# Mutations in an antibody Fv designed against a bacterial rhodanese domain-containing protein

The target is a bacterial rhodanese domain-containing protein: MQIKQITPPEAKAALDADPSAVYLDVRTEMEFAMGHPTGAINVPIASPDSATGGMRLNPDFLAVAQKVLPKDRPIFCGCQVGQRSQMAAQVLVQAGYTNVANVQGGFGGARDTTGWKAAGLPVSSEAGDDVSYAGLRKKAGL

Starting Fv, numbered sequentially along each chain: VH: DVQLKQSGPGLVQPSQSLSITCTVSGFSLTSYAIHWVRQSPGKGLEWLGVISYEGEAKYNAAFISRLTISKDNSKSQVFFKMNSLQANDTGIYYCGRFDSRNAYDYWGQGTSVTVSS VL: DIQMTQTTSSLSASLGDRVTISCRASQDIYTNLNWYQQKPDGTVKLLIYYASSLESGVPSRFSGSGSGTDYSLTISNLEQEDIATYFCQQGYTTYGTFGGGTKLEIK

Predicted starting complex, target first:
Amino acid sequence: MQIKQITPPEAKAALDADPSAVYLDVRTEMEFAMGHPTGAINVPIASPDSATGGMRLNPDFLAVAQKVLPKDRPIFCGCQVGQRSQMAAQVLVQAGYTNVANVQGGFGGARDTTGWKAAGLPVSSEAGDDVSYAGLRKKAGL
Amino acid sequence: DVQLKQSGPGLVQPSQSLSITCTVSGFSLTSYAIHWVRQSPGKGLEWLGVISYEGEAKYNAAFISRLTISKDNSKSQVFFKMNSLQANDTGIYYCGRFDSRNAYDYWGQGTSVTVSS
Amino acid sequence: DIQMTQTTSSLSASLGDRVTISCRASQDIYTNLNWYQQKPDGTVKLLIYYASSLESGVPSRFSGSGSGTDYSLTISNLEQEDIATYFCQQGYTTYGTFGGGTKLEIK
Repeated sequence: MQIKQITPPEAKAALDADPSAVYLDVRTEMEFAMGHPTGAINVPIASPDSATGGMRLNPDFLAVAQKVLPKDRPIFCGCQVGQRSQMAAQVLVQAGYTNVANVQGGFGGARDTTGWKAAGLPVSSEAGDDVSYAGLRKKAGL
Repeated sequence: DVQLKQSGPGLVQPSQSLSITCTVSGFSLTSYAIHWVRQSPGKGLEWLGVISYEGEAKYNAAFISRLTISKDNSKSQVFFKMNSLQANDTGIYYCGRFDSRNAYDYWGQGTSVTVSS
Repeated sequence: DIQMTQTTSSLSASLGDRVTISCRASQDIYTNLNWYQQKPDGTVKLLIYYASSLESGVPSRFSGSGSGTDYSLTISNLEQEDIATYFCQQGYTTYGTFGGGTKLEIK
């Protein structure tokens, strides 16, 4: 399964060019609340699991995403560094999403990729019902 | 460079205890959990337990009565002790670093353990 | 518990061959599938994570694919150093579970 890769500046340009395009922030609710790309929506793919040192996957990820995101819409999956969002993009493509890309470097940046924040792109901390996981989960009937 | 180096005896008599020390370098035990798995002859890998970065241990239910995992963060060491070994405990025992991908990104070299009469 | 099944326990192939090793999960694991290589001396390393993502430092002749319950590891242009046992492991649940392994031999 090949997932299209896109940089934060490329994602910003694509979001500006197409009002239907969405930045899907798959980080935790805490990470999203502390700052995210302006206009992003939050559907976490996983949360930390202190017992194992790994992640507890969000069983509602796909159910919420399918209720709030039409399948033909351009979707840019972003996380902190680009790994969690790679898995989220794979799950969406498996579920029939046709226009999905992974944001390399994510919000915070990776070793050799500049992130959204360091690239000087717009950041928000708004967490109203239209963008927050709590709000989106409610829209999905969960 | 991330490394996990294991030490401990390879030959154990029945009813004896197995002690393995996993010494880590290139990362902090306060940032990663360490899991233990074993491979029995002719079988796949079997999860035994974990010690979290906060120091809490959890165990496979089949082993909880005889397995203890602990650590010393300042020495970068994780300690594995399993009591009352029997012949079916023969195998290769591994410590592994577990990360946010739910994967073992680095493994110890393994400790081959033979339980003989 | 999620059962991981590698129905082929042993496989023989020639140098230069393309080899595919299969792994099946007892339920959907949503591409949370990892592959490991265990060398004859017992050393183990991660090859593939999230079903198809290559771990840093792993040769590009290794690739992973699959979704749902069915996953595979492919080795193209088989080399002598690829003699090993290959394990799948699901990362979908808290502790994960491993397949039984597939031993690859060069004939």

All structures and effects on binding are computed, and are best read as plausible estimates rather than measurements.

## 1. VL N32L and VL S52N

VL N32 in CDR-L1 rests against target L57, and VL S52 in CDR-L2 hydrogen-bonds to target Q90. With leucine and asparagine in their places, predicted binding is essentially unchanged, and the starting design remains the current lead. The leucine reaches target M87 as well as L57, while the asparagine bonds to the backbone of target M1 instead of Q90. VL D28 also bonds to target Q94, but the added contacts bring no net benefit.

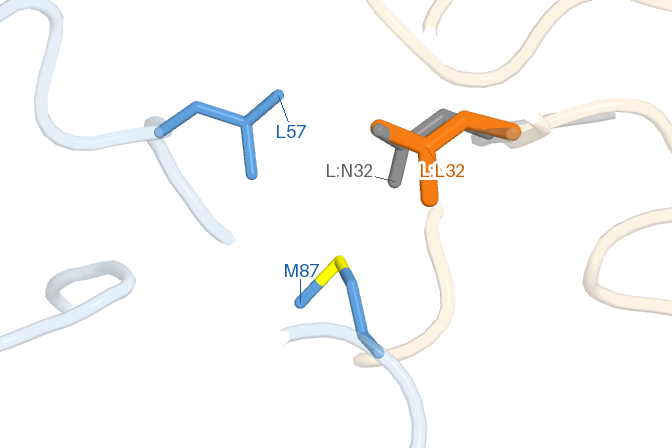
VL N32L with target L57 and M87, showing the old side chain in gray, the new one in orange and target residues in blue. Here and below, any dashes link polar atoms that lie close in one sampled model; a bond that most other predictions lack is treated as absent in the text.

## 2. VL Y92R

Arginine replaces VL Y92, a CDR-L3 residue lying against target L57. Predicted binding is far weaker, and the mutation is dropped. No reliable binding mode emerges, possibly because a charged side chain covers the nonpolar leucine less well than an aromatic ring does.

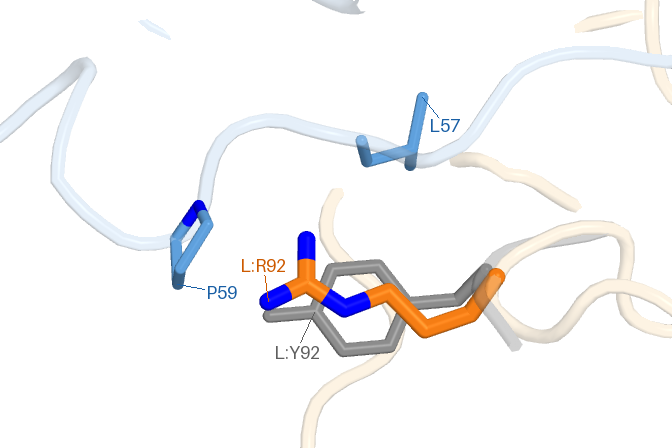
VL Y92R overlaid on the earlier pose, with target L57 and P59.

## 3. VH A33V

VH A33 in CDR-H1, which only grazes target T52 and G53, becomes valine. Predicted affinity stays about level, so the current lead stands. Valine makes fuller contact with both residues, suggesting room for extra bulk but little reward for it.

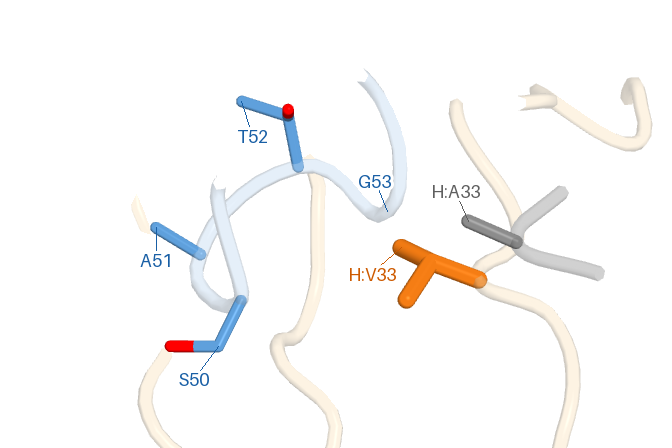
VH A33V with target S50, A51, T52 and G53.

## 4. VL Y95T

This round puts threonine in place of VL Y95, which contacts target T52 from CDR-L3. Predicted binding changes little, and tyrosine is retained. The threonine hardly reaches target T52, and VH F98 loses touch with it, but VL T94 gains a hydrogen bond to target D49. These changes may offset one another.

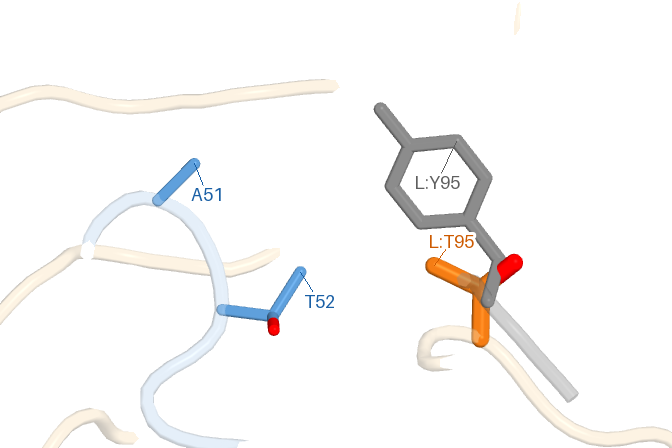
VL Y95T with target A51 and T52.

## 5. VH F98W

VH F98 in CDR-H3 sits against target T52 and G54 and is mutated to tryptophan. Predicted affinity decreases, so phenylalanine stays. The Fv adopts a different pose in which the tryptophan merely brushes target R56. The larger ring probably does not fit the original arrangement.

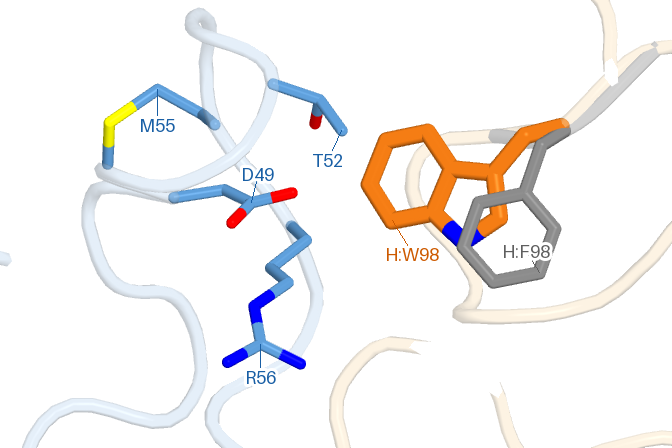
VH F98W with target D49, T52, M55 and R56, the old binder overlaid on the new pose.

## 6. VL S53K and VL T94R

VL S53 in CDR-L2 has no consistent target contact, whereas VL T94 in CDR-L3 touches target T52. When they become lysine and arginine, predicted binding is greatly reduced, and neither is kept. The complex cannot be modelled with confidence. Repulsion between the arginine and nearby target R56 is one possibility, although either mutation could be responsible.

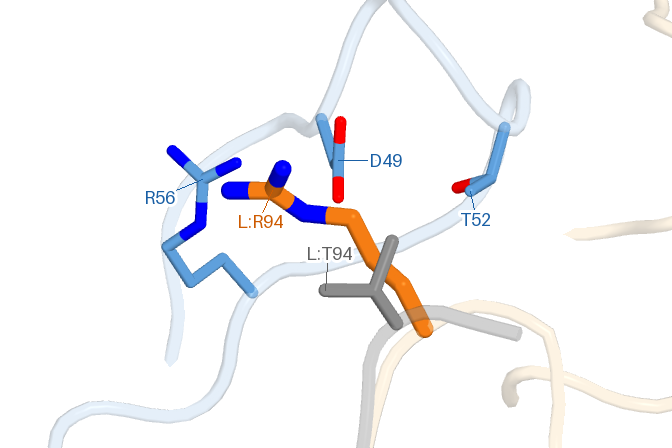
VL T94R overlaid on the earlier pose, with target D49, T52 and R56.

## 7. VL Y50K

Lysine replaces VL Y50, the CDR-L2 residue resting on M87 in a target helix. Predicted affinity decreases sharply, leaving the current lead in place. The variant has no dependable pose. Methionine pairs well with aromatic rings, and lysine presumably gives up that packing while bringing positive charge toward a helix that carries target R84.

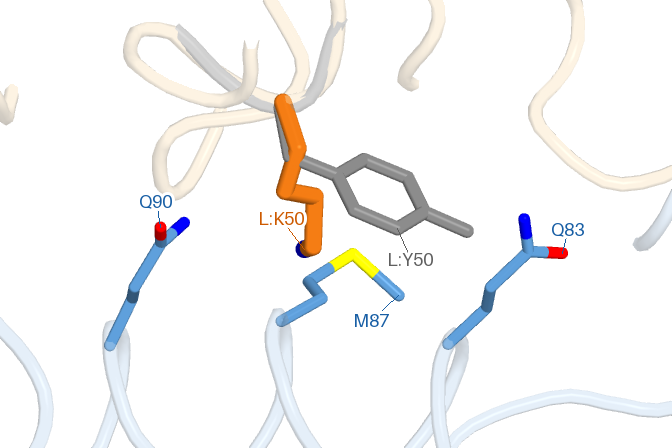
VL Y50K overlaid on the earlier pose, with target Q83, M87 and Q90.

## 8. VL N32V and VL T94V

VL N32, against target L57, and VL T94, against target T52, both become valine. Predicted binding is stronger, and this variant becomes the current lead. VL V32 now meets target M87, VL V94 contacts target D49, T52 and R56, and VH K58 reaches target A51. Compact nonpolar side chains may fit these sites better than the polar originals, but the two contributions cannot be separated.

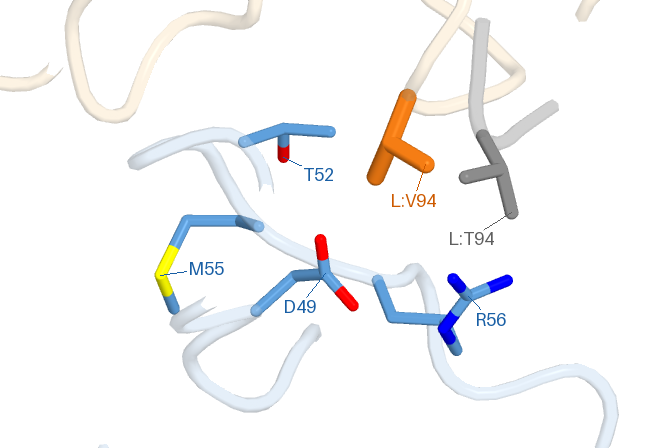
VL T94V with target D49, T52, M55 and R56.

## 9. VH H35F

VH H35 in CDR-H1 touches target T52 and hydrogen-bonds to its backbone. With phenylalanine there, predicted binding is much weaker, so histidine is retained. The new ring still contacts target T52, now joined by VH A33 and VH V50, but it cannot form the hydrogen bond, and VL V94 parts from target R56. Extra packing apparently cannot replace a polar partner for this loop's backbone.

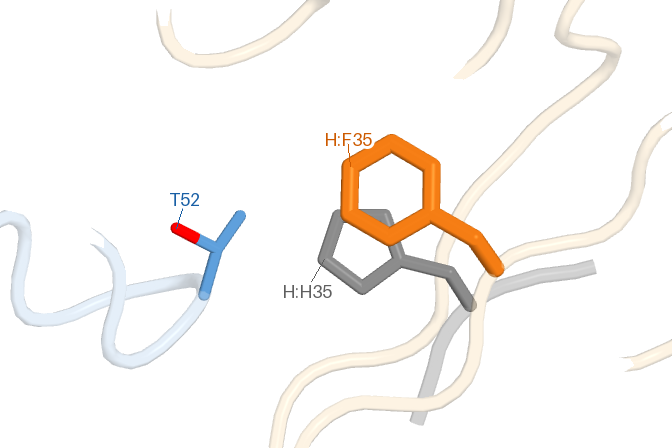
VH H35F with target T52.

## 10. VH S52G and VL S52T

VH S52 in CDR-H2 contacts target A51, and VL S52 only skims target M1 and Q90 in the current lead. Changing them to glycine and threonine leaves predicted binding about the same, and neither is carried forward. Both positions largely disengage, and VL V94 loses target D49. VH Y53 may compensate by touching target G53 and forming a backbone-to-backbone hydrogen bond with target S50.

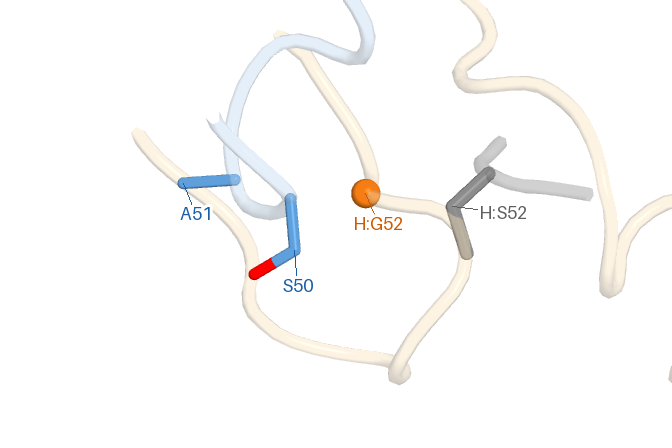
VH S52G with target S50 and A51.

## 11. VL Y50R and VL V94L

Arginine replaces VL Y50, which lies on target Q83 and M87, and leucine replaces VL V94, which meets target D49, T52 and R56. There is a large decrease in predicted affinity, and the pair is discarded. No trustworthy pose is found. The result echoes round 7 and suggests that positive charge suits VL position 50 poorly, though the longer leucine may also crowd its site.

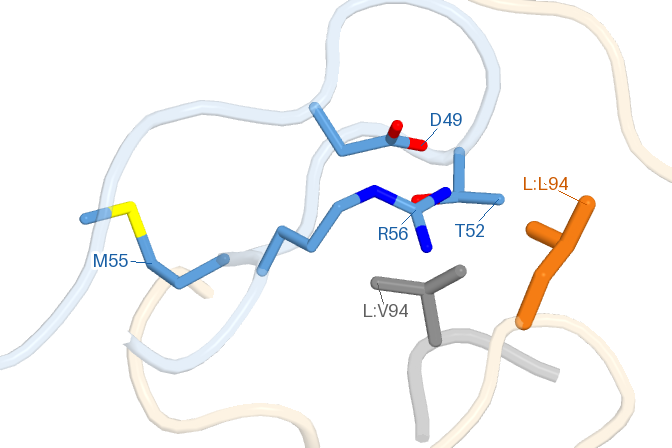
VL V94L overlaid on the earlier pose, with target D49, T52, M55 and R56.

## 12. VH N102M and VL V32Y

VH N102 in CDR-H3 hydrogen-bonds to the backbone of target M55, and VL V32 contacts target M87. With methionine and tyrosine substituted, predicted binding is severely reduced, and the current lead is kept. The placement of the Fv becomes uncertain. Methionine lacks the amide that makes the hydrogen bond, and tyrosine may be too bulky, so either or both could account for the loss.

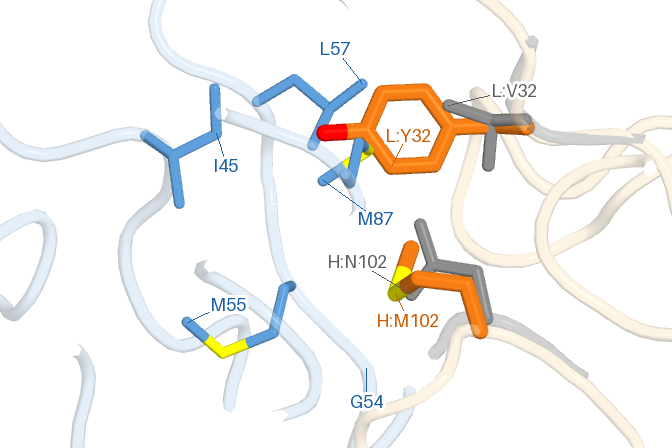
VL V32Y and VH N102M overlaid on the earlier pose, with target I45, G54, M55, L57 and M87.

## 13. VL Y95I

VL Y95, still against target T52, is mutated to isoleucine. Predicted affinity holds roughly steady, and the mutation is not adopted. Isoleucine preserves the contact, although VL V94 loses target D49. An aromatic ring seems unnecessary here.

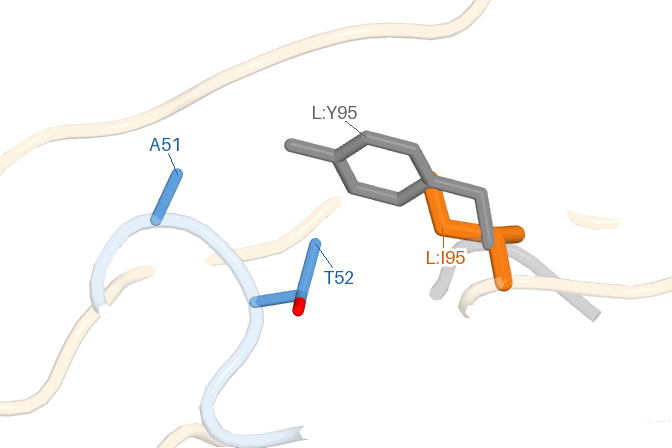
VL Y95I with target A51 and T52.

## 14. VL Y95N

The same tyrosine beside target T52 now becomes asparagine. Predicted binding is far weaker, so VL Y95 stays. There is no convincing pose from which to read contacts. Since threonine and isoleucine are tolerated, the position may need some nonpolar surface, which asparagine supplies poorly.

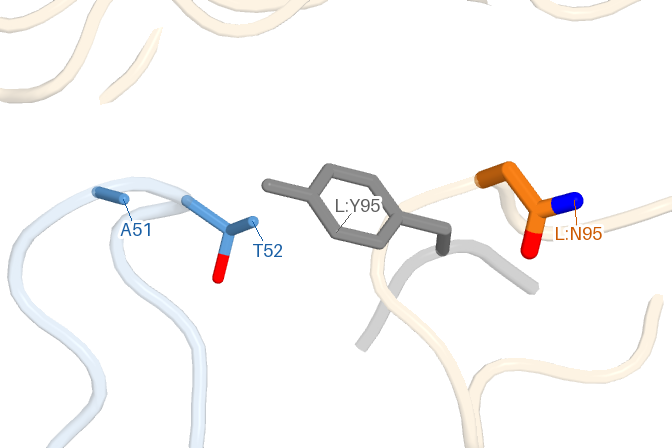
VL Y95N overlaid on the earlier pose, with target A51 and T52.

## 15. VH S100E

Glutamate replaces VH S100, a CDR-H3 residue touching target M55. Predicted affinity increases, and the mutation joins the current lead. The glutamate keeps that contact and extends to target R84, lying against it and forming a salt bridge. Its added reach and complementary charge probably explain the gain.

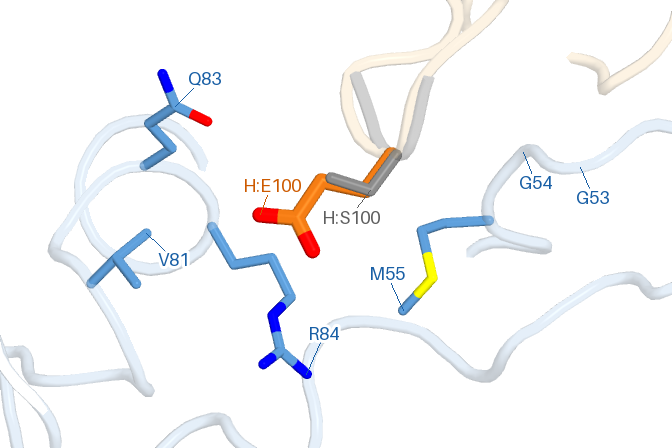
VH S100E with target G53, G54, M55, V81, Q83 and R84.

## 16. VH E100W and VL Y50I

VH E100 contacts target M55 and pairs with R84, while VL Y50 covers target Q83, Q86 and M87 and bonds through its backbone to Q90. Substituting tryptophan and isoleucine reduces predicted binding, and neither is kept. The tryptophan spreads over target M55, Q83, R84 and M87 and hydrogen-bonds to Q83, but the salt bridge is gone. The isoleucine touches only target M87 and Q90, and VH R101 loses target Q83. Broader packing at one site may not repay the lost charge pair and tyrosine contacts, whose separate costs are unknown.

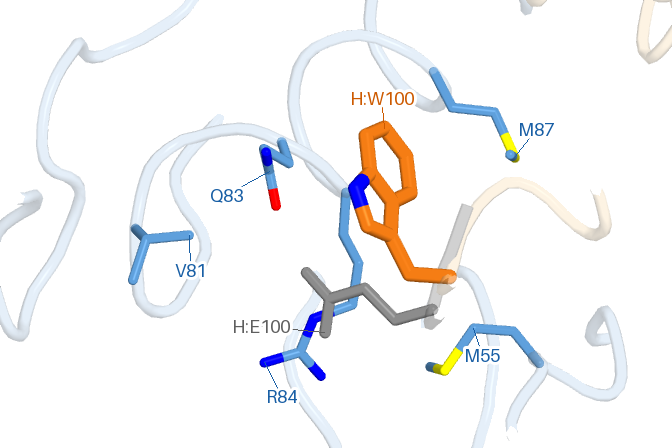
VH E100W with target M55, V81, Q83, R84 and M87.

## 17. VL S52L

VL S52, in only glancing contact with target M1 and Q90, becomes leucine. Predicted binding is improved, making this variant the current lead. Leucine settles against both residues, and the backbone of framework residue VL G68 bonds to target Q94, although VL Y50 loses target Q86. Asparagine and threonine bring no gain here in their paired rounds, so length and nonpolar character together may be what helps.

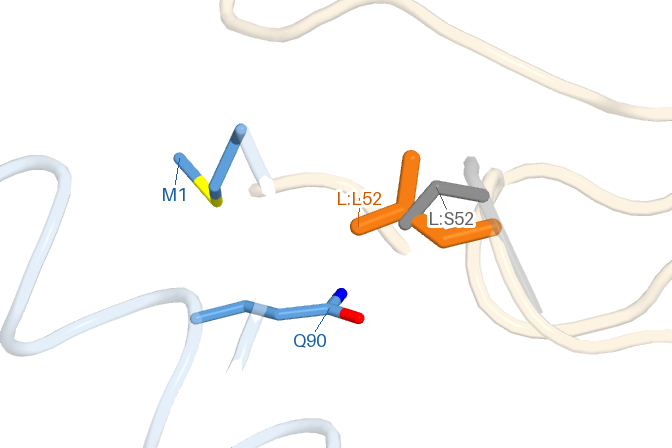
VL S52L with target M1 and Q90.

## The resulting design and the target's preferences

The best design carries VH S100E, VL N32V, VL S52L and VL T94V, and its predicted binding is far stronger than that of the starting Fv.

Final Fv: VH: DVQLKQSGPGLVQPSQSLSITCTVSGFSLTSYAIHWVRQSPGKGLEWLGVISYEGEAKYNAAFISRLTISKDNSKSQVFFKMNSLQANDTGIYYCGRFDERNAYDYWGQGTSVTVSS VL: DIQMTQTTSSLSASLGDRVTISCRASQDIYTVLNWYQQKPDGTVKLLIYYALSLESGVPSRFSGSGSGTDYSLTISNLEQEDIATYFCQQGYTVYGTFGGGTKLEIK

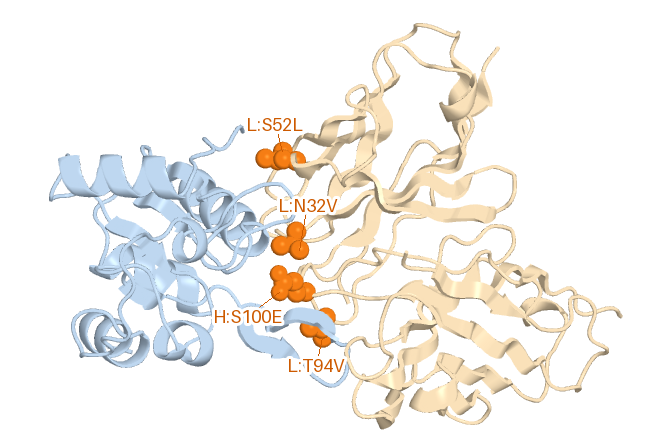
The final complex, with the target in pale blue, the binder in pale orange and side chains that differ from the start as orange spheres.

The predictions favor a binder that grips two parts of the target. On the loop and strands from target D49 to L57, they favor hydrogen bonds to the backbone, most clearly from VH H35 to target T52 and probably from VH N102 to target M55. Around these, the preferred packing comes from phenylalanine at VH 98, tyrosine at VL 92 against target L57, and an at least partly nonpolar side chain at VL 95.

On the helical face from target Q83 to Q94, they favor glutamate at VH 100 opposite target R84, tyrosine at VL 50 over target Q83 and M87, and leucine at VL 52 between target Q90 and M1. Compact valines at VL 32 and VL 94, one on each part of the site, are supported as a pair.

The predictions argue against replacing VL Y50 or VL Y92 with a positively charged residue, enlarging VH F98, removing the VH H35 hydrogen bond or placing asparagine at VL 95. Tyrosine at VL 32 and longer side chains at VL 94 are also suspect, though they appear only alongside other mutations. Added contact alone does not reliably raise predicted affinity, particularly when it costs a backbone hydrogen bond or a salt bridge.